Engineer: The site has a tryptophan on one of its strands, a broad aromatic side chain among smaller hydrophobic ones. The target is an archaeal molybdopterin synthase sulfur carrier subunit, and the binder is a nanobody.

Target sequence: MRVTVRLMGPYKRAAGIDGDVALDVREPTLGGVLEALAERFPEAGRKLRRSRGKIDPAVWVVLNDAVLRGATPAHAVKDGDRIAFVPIVGGGLR

Starting nanobody, numbered sequentially along the chain: QVQLQESGGGLVQAGGSLRLSCAASEHTSGINVMGWFRQAPGKEREFVAAILLRYDFTYYADSVKGRFTISRDNAKRTQYLQMSSLKPEDTAVYYCAAARSSGDFLSAGSVDYWGQGTQVTVSS

Computed backbone of the complex, before any changes:
Amino acid sequence: MRVTVRLMGPYKRAAGIDGDVALDVREPTLGGVLEALAERFPEAGRKLRRSRGKIDPAVWVVLNDAVLRGATPAHAVKDGDRIAFVPIVGGGLR
Amino acid sequence: QVQLQESGGGLVQAGGSLRLSCAASEHTSGINVMGWFRQAPGKEREFVAAILLRYDFTYYADSVKGRFTISRDNAKRTQYLQMSSLKPEDTAVYYCAAARSSGDFLSAGSVDYWGQGTQVTVSS
Repeated sequence: MRVTVRLMGPYKRAAGIDGDVALDVREPTLGGVLEALAERFPEAGRKLRRSRGKIDPAVWVVLNDAVLRGATPAHAVKDGDRIAFVPIVGGGLR
Repeated sequence: QVQLQESGGGLVQAGGSLRLSCAASEHTSGINVMGWFRQAPGKEREFVAAILLRYDFTYYADSVKGRFTISRDNAKRTQYLQMSSLKPEDTAVYYCAAARSSGDFLSAGSVDYWGQGTQVTVSS
């Protein structure tokens, strides 16, 4: 299946891309999207994930323009979906 | 201290359109996200739309995506909410909101600065 991914900030820089990227994803989940990202952009993939494949808590997931609360690697994804990985900006730890 | 002023609320028929404006009264350095929440009678204030200022990136609640568009004019320090295909369930007081951190910015507790609110009423 195929999805479109947008990276921002440090993830965009680590991938060295200037726009959205189309990915072929085997497993139809956010975990599958993250694996496809890591295969194509290893440094960006490392920055987006924590141990056990969990998503970095400093990043939000926006699926088809709507924010996902409590996004996990198991969350389902469909062909043609648009996913943005959005870094938390500003105040940081507060 | 940032002050936010909303304008553009009013009465509109279902299917109609309305544009809300929110102007910041002072310099907004340190503000990383601006957006809109709304509150219907007897309900809690709920997230509507936001724009991350650094990335010019917008995101929406499911209930309004495809119908509402948030945008901004940097020169005027103003953000806009263009509302289209309005439904009676969109009736609420709409609040301009801003925060220094993009944290979750999905709950009222994440907001640092509120406007006074503007009433939007959608008649059937």

Analyst: That tryptophan is the target's W60. Every structure and effect here comes from comparing computed models, with nothing measured.

Engineer: In the binder's CDR3, S102 hydrogen-bonds to the backbone of target V89, and L106 rests against target V67 and R69. Tell me if S102->G with L106->A compromises binding.

Analyst: Yes, predicted binding is compromised, and the mutant has no reliable placement. Glycine may loosen the loop and alanine offers less hydrophobic surface, but their effects can't be separated.

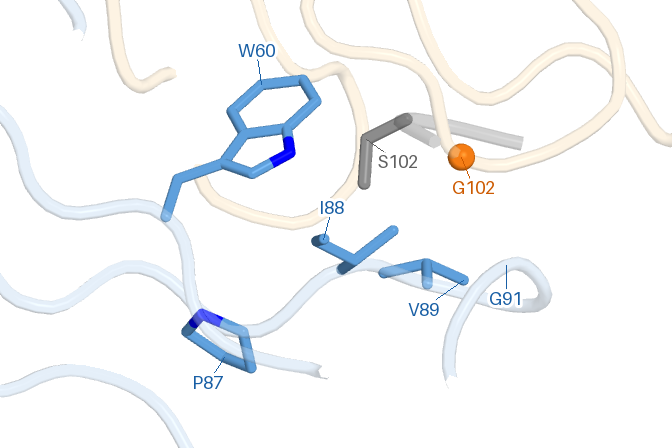
S102->G near target W60 and V89, with the old side chain gray, the new one orange and target residues blue. These views use one predicted model apiece and draw its polar contacts as dashes; the discussion ignores those that don't recur across predictions.

Engineer: The backbone of binder G103 hydrogen-bonds to target W60, which binder F105 grazes. Could you check whether G103->S with F105->Y gives the target a stronger partner?

Analyst: No, a weaker one is predicted, with its position uncertain. The loop may need glycine's flexibility here, or the tyrosine hydroxyl may fit poorly.

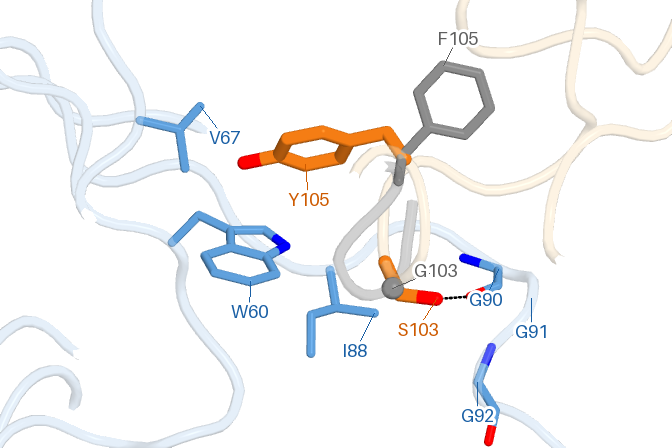
G103->S and F105->Y near target W60, V67 and I88.

Engineer: Y55, in the binder's CDR2, lies against target M8, G9, P87 and V89. Is a mutant with Y55->S and G103->R predicted to strengthen or weaken binding?

Analyst: To weaken it, and no convincing complex emerges. Serine probably leaves a nonpolar patch uncovered, while arginine may crowd the loop beside target W60.

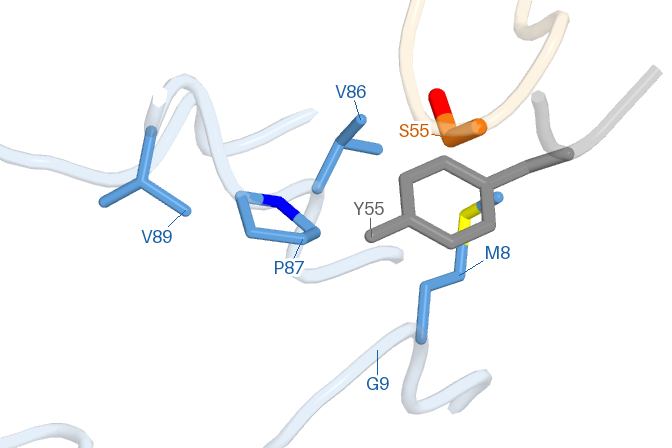
Y55->S near target M8, G9, P87 and V89.

Engineer: Binder R100 skims target V89, G90 and G91, binder D104 skims target W60, and binder L106 covers target V67 and R69. Tell me if R100->S, D104->Q and L106->H together compromise binding.

Analyst: They do in the prediction, which leaves the docking unresolved. Polar histidine may suit the target's valine less than leucine does, though the mutant also loses two charges.

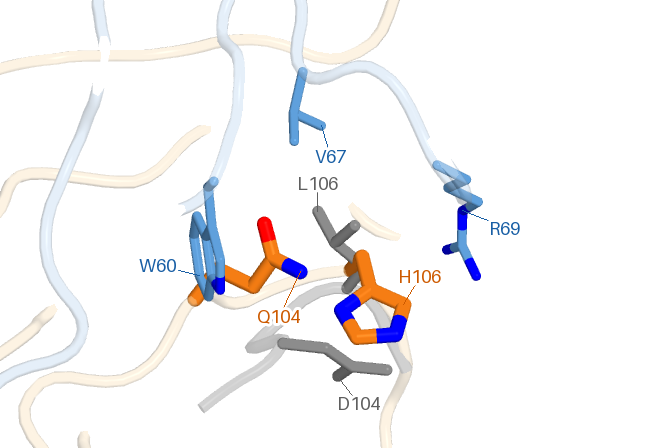
L106->H and D104->Q near target W60, V67 and R69, with the mutant laid onto the earlier design's pose.

Engineer: Those contacts remain, as does binder S102's bonding to target V89. Does combining S102->F, D104->P and L106->A give the target a stronger partner?

Analyst: No, a weaker one in the model, again without a trustworthy pose. Added bulk, a proline-constrained backbone or the shortened leucine could each disturb CDR3.

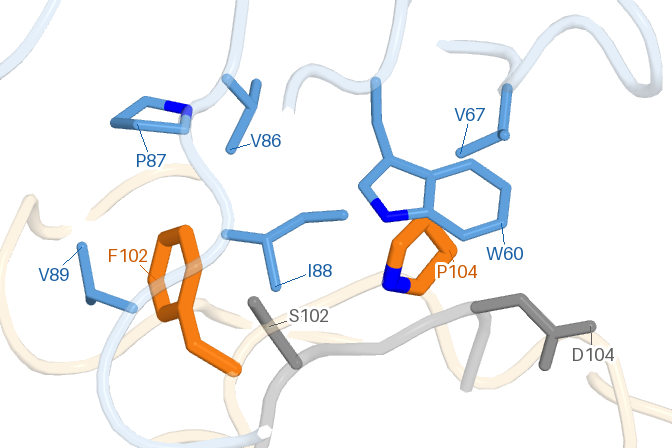
S102->F and D104->P near target W60, I88 and V89.

Engineer: Is S102->R alone, replacing the binder serine bonded to target V89, predicted to strengthen or weaken binding?

Analyst: To weaken it, leaving the placement doubtful. In this version of the loop, a long charged side chain apparently can't stand in for a small one close to the target backbone.

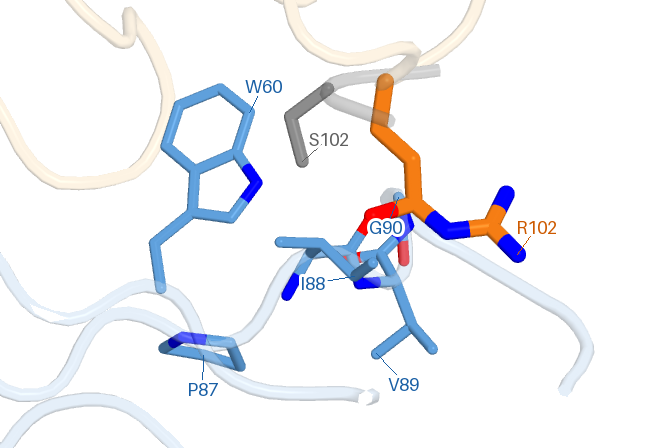
S102->R near target W60, P87 and V89.

Engineer: Y59, in the binder's CDR2, sits against target W60, V62 and V67. Tell me if Y59->M compromises binding.

Analyst: It doesn't; predicted binding is far stronger, and this mutant becomes the running best. Methionine touches the same target residues, so the gain probably comes from fit. A flexible nonpolar chain can mold itself to a tryptophan and valines more easily than a rigid ring with a hydroxyl.

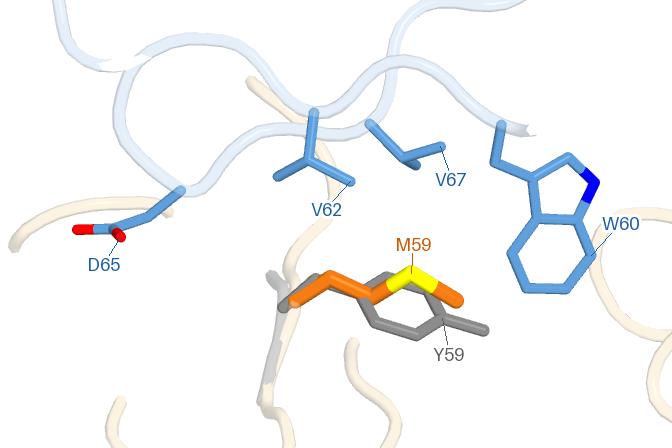
Y59->M near target W60, V62 and V67.

Engineer: With binder M59 on that patch, binder S102 touches target W60 as well as bonding to V89. Could you check whether M59->Y with S102->A makes a stronger partner than the running best?

Analyst: No, a far weaker one is predicted, with no dependable pose. Restoring tyrosine presumably surrenders methionine's advantage, and losing the serine hydroxyl may add to the cost.

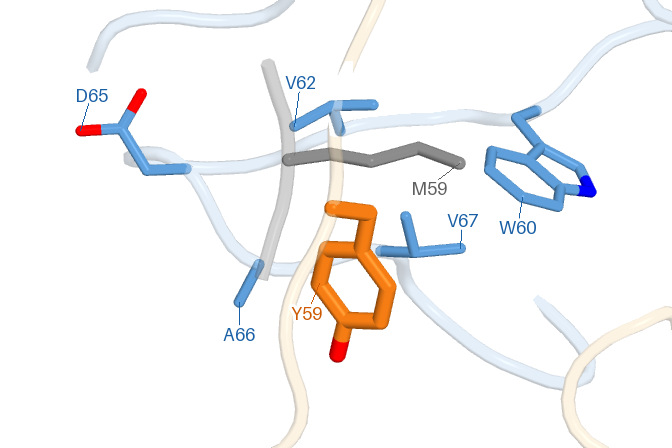
M59->Y near target W60, V62 and V67.

Engineer: Keeping M59, is S102->R predicted to strengthen or weaken binding? The binder's serine still contacts target W60 and V89.

Analyst: To weaken it. Arginine hydrogen-bonds to the backbone of target P87 and leans on V89, but the serine's bonds to V89 disappear. Binder N32, L52 and Y55 also lose touch with target V89, V86 and G9, respectively, suggesting that the larger residue displaces its neighbors.

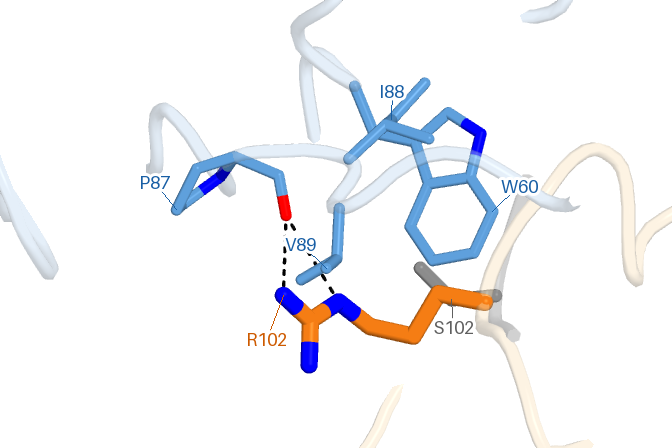
S102->R near target W60, P87, I88 and V89.

Engineer: Binder Y55 still covers target M8, G9, P87 and V89, and binder S102 still bonds to V89. Tell me if Y55->F with S102->F compromises binding.

Analyst: Yes, modelled binding is compromised. Binder F102 meets target W60, V86 and I88, but the bonds to V89 go. Binder F55 holds no consistent contact, and binder N32 leaves target V89. The new hydrophobic contacts seem not to repay those losses.

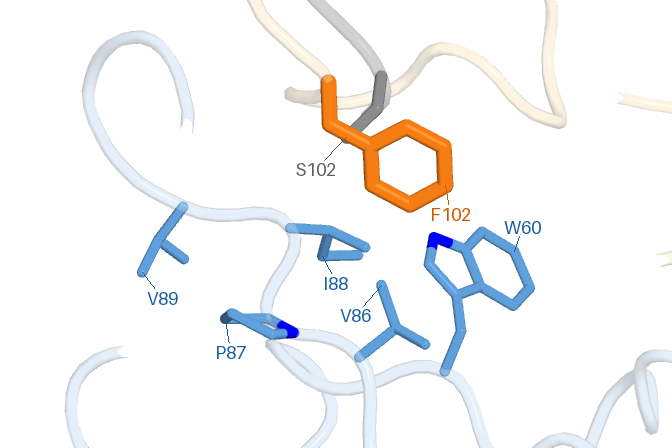
S102->F near target W60, V86 and I88.

Engineer: Binder L52 touches target V86, and binder Y55 lies on the patch around target M8. Do L52->R and Y55->R together give the target a stronger partner?

Analyst: No, a far weaker one is predicted, and its position is unclear. Two positive charges probably sit badly against this largely nonpolar surface.

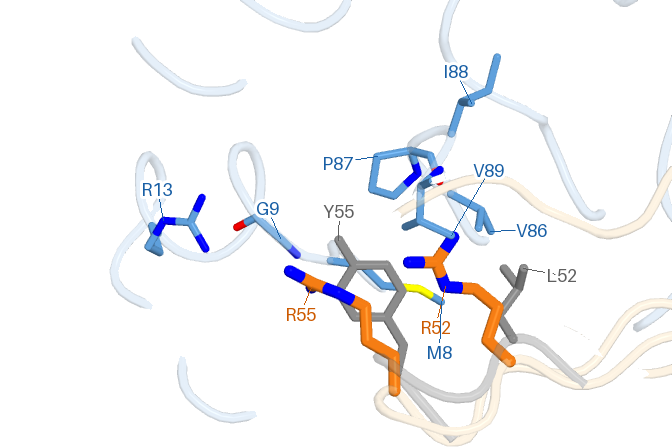
Y55->R and L52->R near target M8, R13 and V86, with the mutant laid onto the earlier design's pose.

Engineer: Binder S101 only brushes target V89, G90 and G91, while binder Y55 spans target M8, G9, P87 and V89. Is Y55->L with S101->H predicted to strengthen or weaken binding?

Analyst: To strengthen it, so both substitutions enter the running best. Binder L55 keeps target M8 and P87, while binder H101 lies against target G90 and hydrogen-bonds to the backbone of G91. Binder N32 loses target V89. Glycines leave their backbone accessible, which may favor the histidine's bond, but neither substitution can take sole credit.

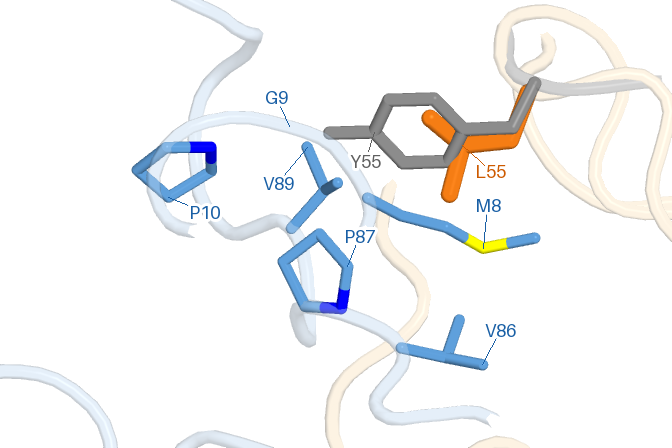
Y55->L near target M8, P87 and V89.

Engineer: Binder H101 now engages target G90 and G91, binder S102 contacts target W60 and V89, and binder S107 grazes target R69. Tell me if H101->G, S102->R and S107->D together compromise binding.

Analyst: They don't; they strengthen predicted binding, and all three are carried forward. Binder G101 makes a backbone-to-backbone hydrogen bond with target G90. Binder R102 only skims target V89, and binder D107 only skims target R69, so I can't claim a salt bridge. Elsewhere, binder L55 reaches target G92, and binder D104 rests against target W60 and hydrogen-bonds to it.

S102->R was unfavorable alone, so context seems to matter. Perhaps the neighboring glycine lets the loop resettle to accommodate it.

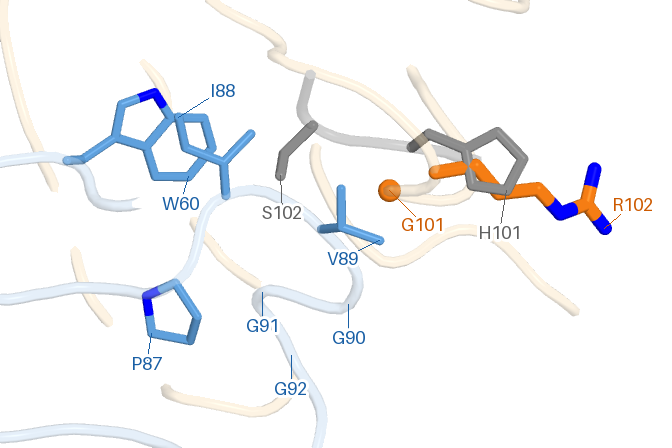
H101->G and S102->R near target W60, V89 and G90.

Engineer: Binder L52 now rests against target W60. Could you check whether L52->Q gives a stronger partner than the running best?

Analyst: No, a far weaker one is predicted. Glutamine still touches target W60, and binder V33 joins it, but binder L55 loses target G92 and binder D104 no longer nestles against W60. A polar amide probably suits this hydrophobic spot poorly despite its similar size.

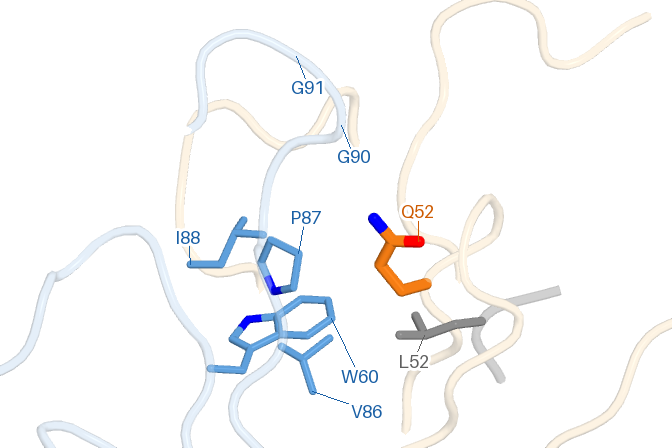
L52->Q near target W60, V86 and I88.

Engineer: Is L52->Y, changing that same binder leucine against target W60, predicted to strengthen or weaken binding?

Analyst: To weaken it greatly, with no reliable pose. Taken with glutamine, and arginine in the earlier pair, this suggests the position needs something both compact and nonpolar.

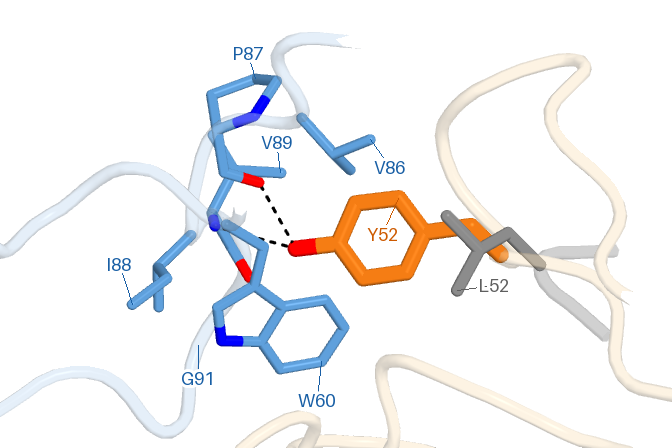
L52->Y near target W60, V86 and I88.

Engineer: G109, in the binder's CDR3, has no lasting contact with the target. Tell me if G109->D compromises binding.

Analyst: No, predicted binding is intact, at about the same level. The aspartate also stays clear of the target, which probably explains the indifference, although binder K65 gains a contact with target D65. The running best keeps its glycine.

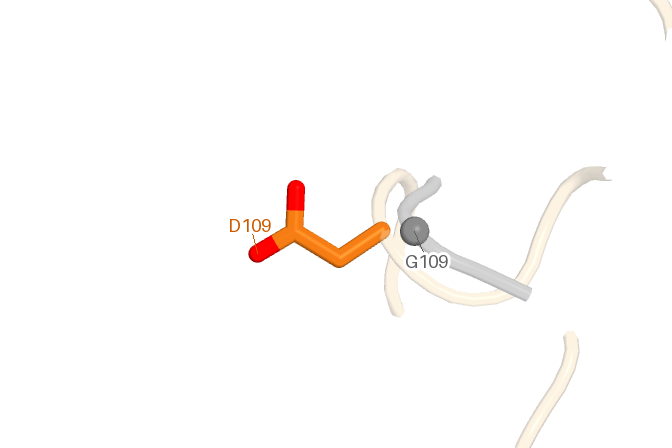
G109->D, with no target residue close enough to be drawn.

Engineer: S29, in the binder's CDR1, likewise lacks a regular contact. Does S29->F with G109->D give the target a stronger partner?

Analyst: No, a weaker one is predicted. Neither new side chain engages the target consistently, so the contacts don't explain the decline.

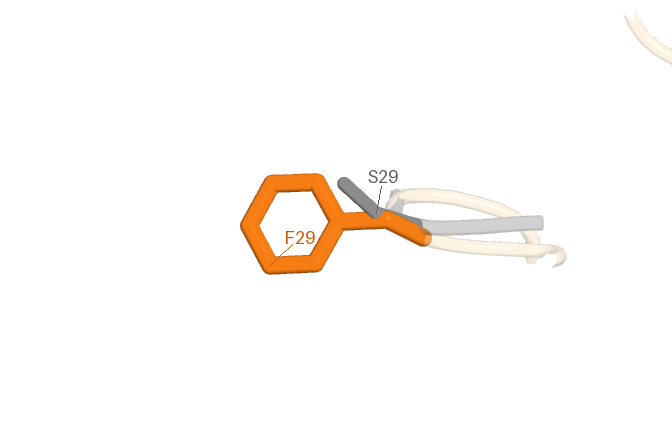
S29->F, with no target residue near enough to appear.

Engineer: Binder S110, like S29, makes no persistent contact. Is S29->F with S110->N predicted to strengthen or weaken binding?

Analyst: Neither; predicted binding stays about the same, and the running best stands. Both residues remain off the interface, so F29 isn't harmful in every combination.

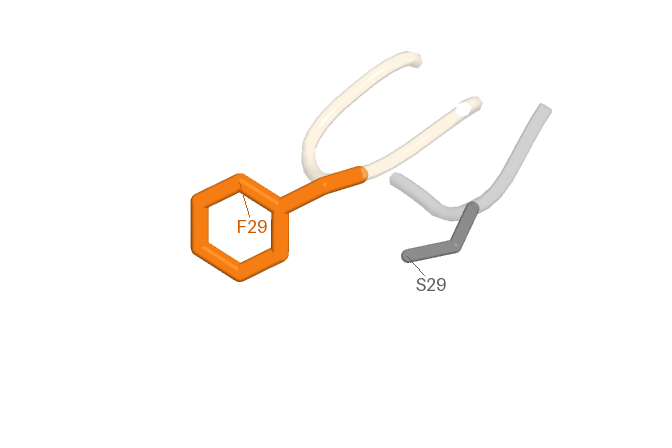
S29->F from the mutant that also carries S110->N, with no target residue in range.

Engineer: Which design comes out best overall?

Analyst: The one carrying Y55->L, Y59->M, S101->G, S102->R and S107->D relative to the start. It has a confidently modelled interface and far better predicted binding than the starting nanobody.

Final sequence: QVQLQESGGGLVQAGGSLRLSCAASEHTSGINVMGWFRQAPGKEREFVAAILLRLDFTMYADSVKGRFTISRDNAKRTQYLQMSSLKPEDTAVYYCAAARGRGDFLDAGSVDYWGQGTQVTVSS

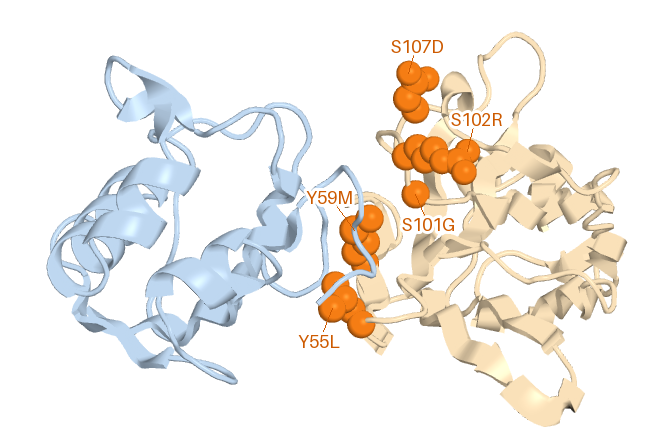
The final complex, with the target pale blue, the binder pale orange and side chains that differ from the start as orange spheres.

Engineer: What does this target want from a binder?

Analyst: The predictions favor nonpolar side chains fitted around target W60. The clearest cases, each isolated by single substitutions, are flexible methionine at binder 59, against target W60, V62 and V67, and compact leucine at binder 52. Binder L55 and F57 extend the cover to target M8, with F57 also on V62, A84 and V86. Binder F105 and L106 flank target W60, and L106 reaches V67 and R69, though these positions were never changed alone.

Hydrogen bonds complete the modelled interface: binder Y60 to the backbone of target D65 and V67, binder G101 to that of G90, binder L106 to that of R69, and binder D104 to W60.

The predictions argue against polar or bulky replacements at binder 52, tyrosine at 59, and arginine at 102 without accompanying changes. Substitutions at binder 29, 109 and 110, away from the target, bring no predicted gain.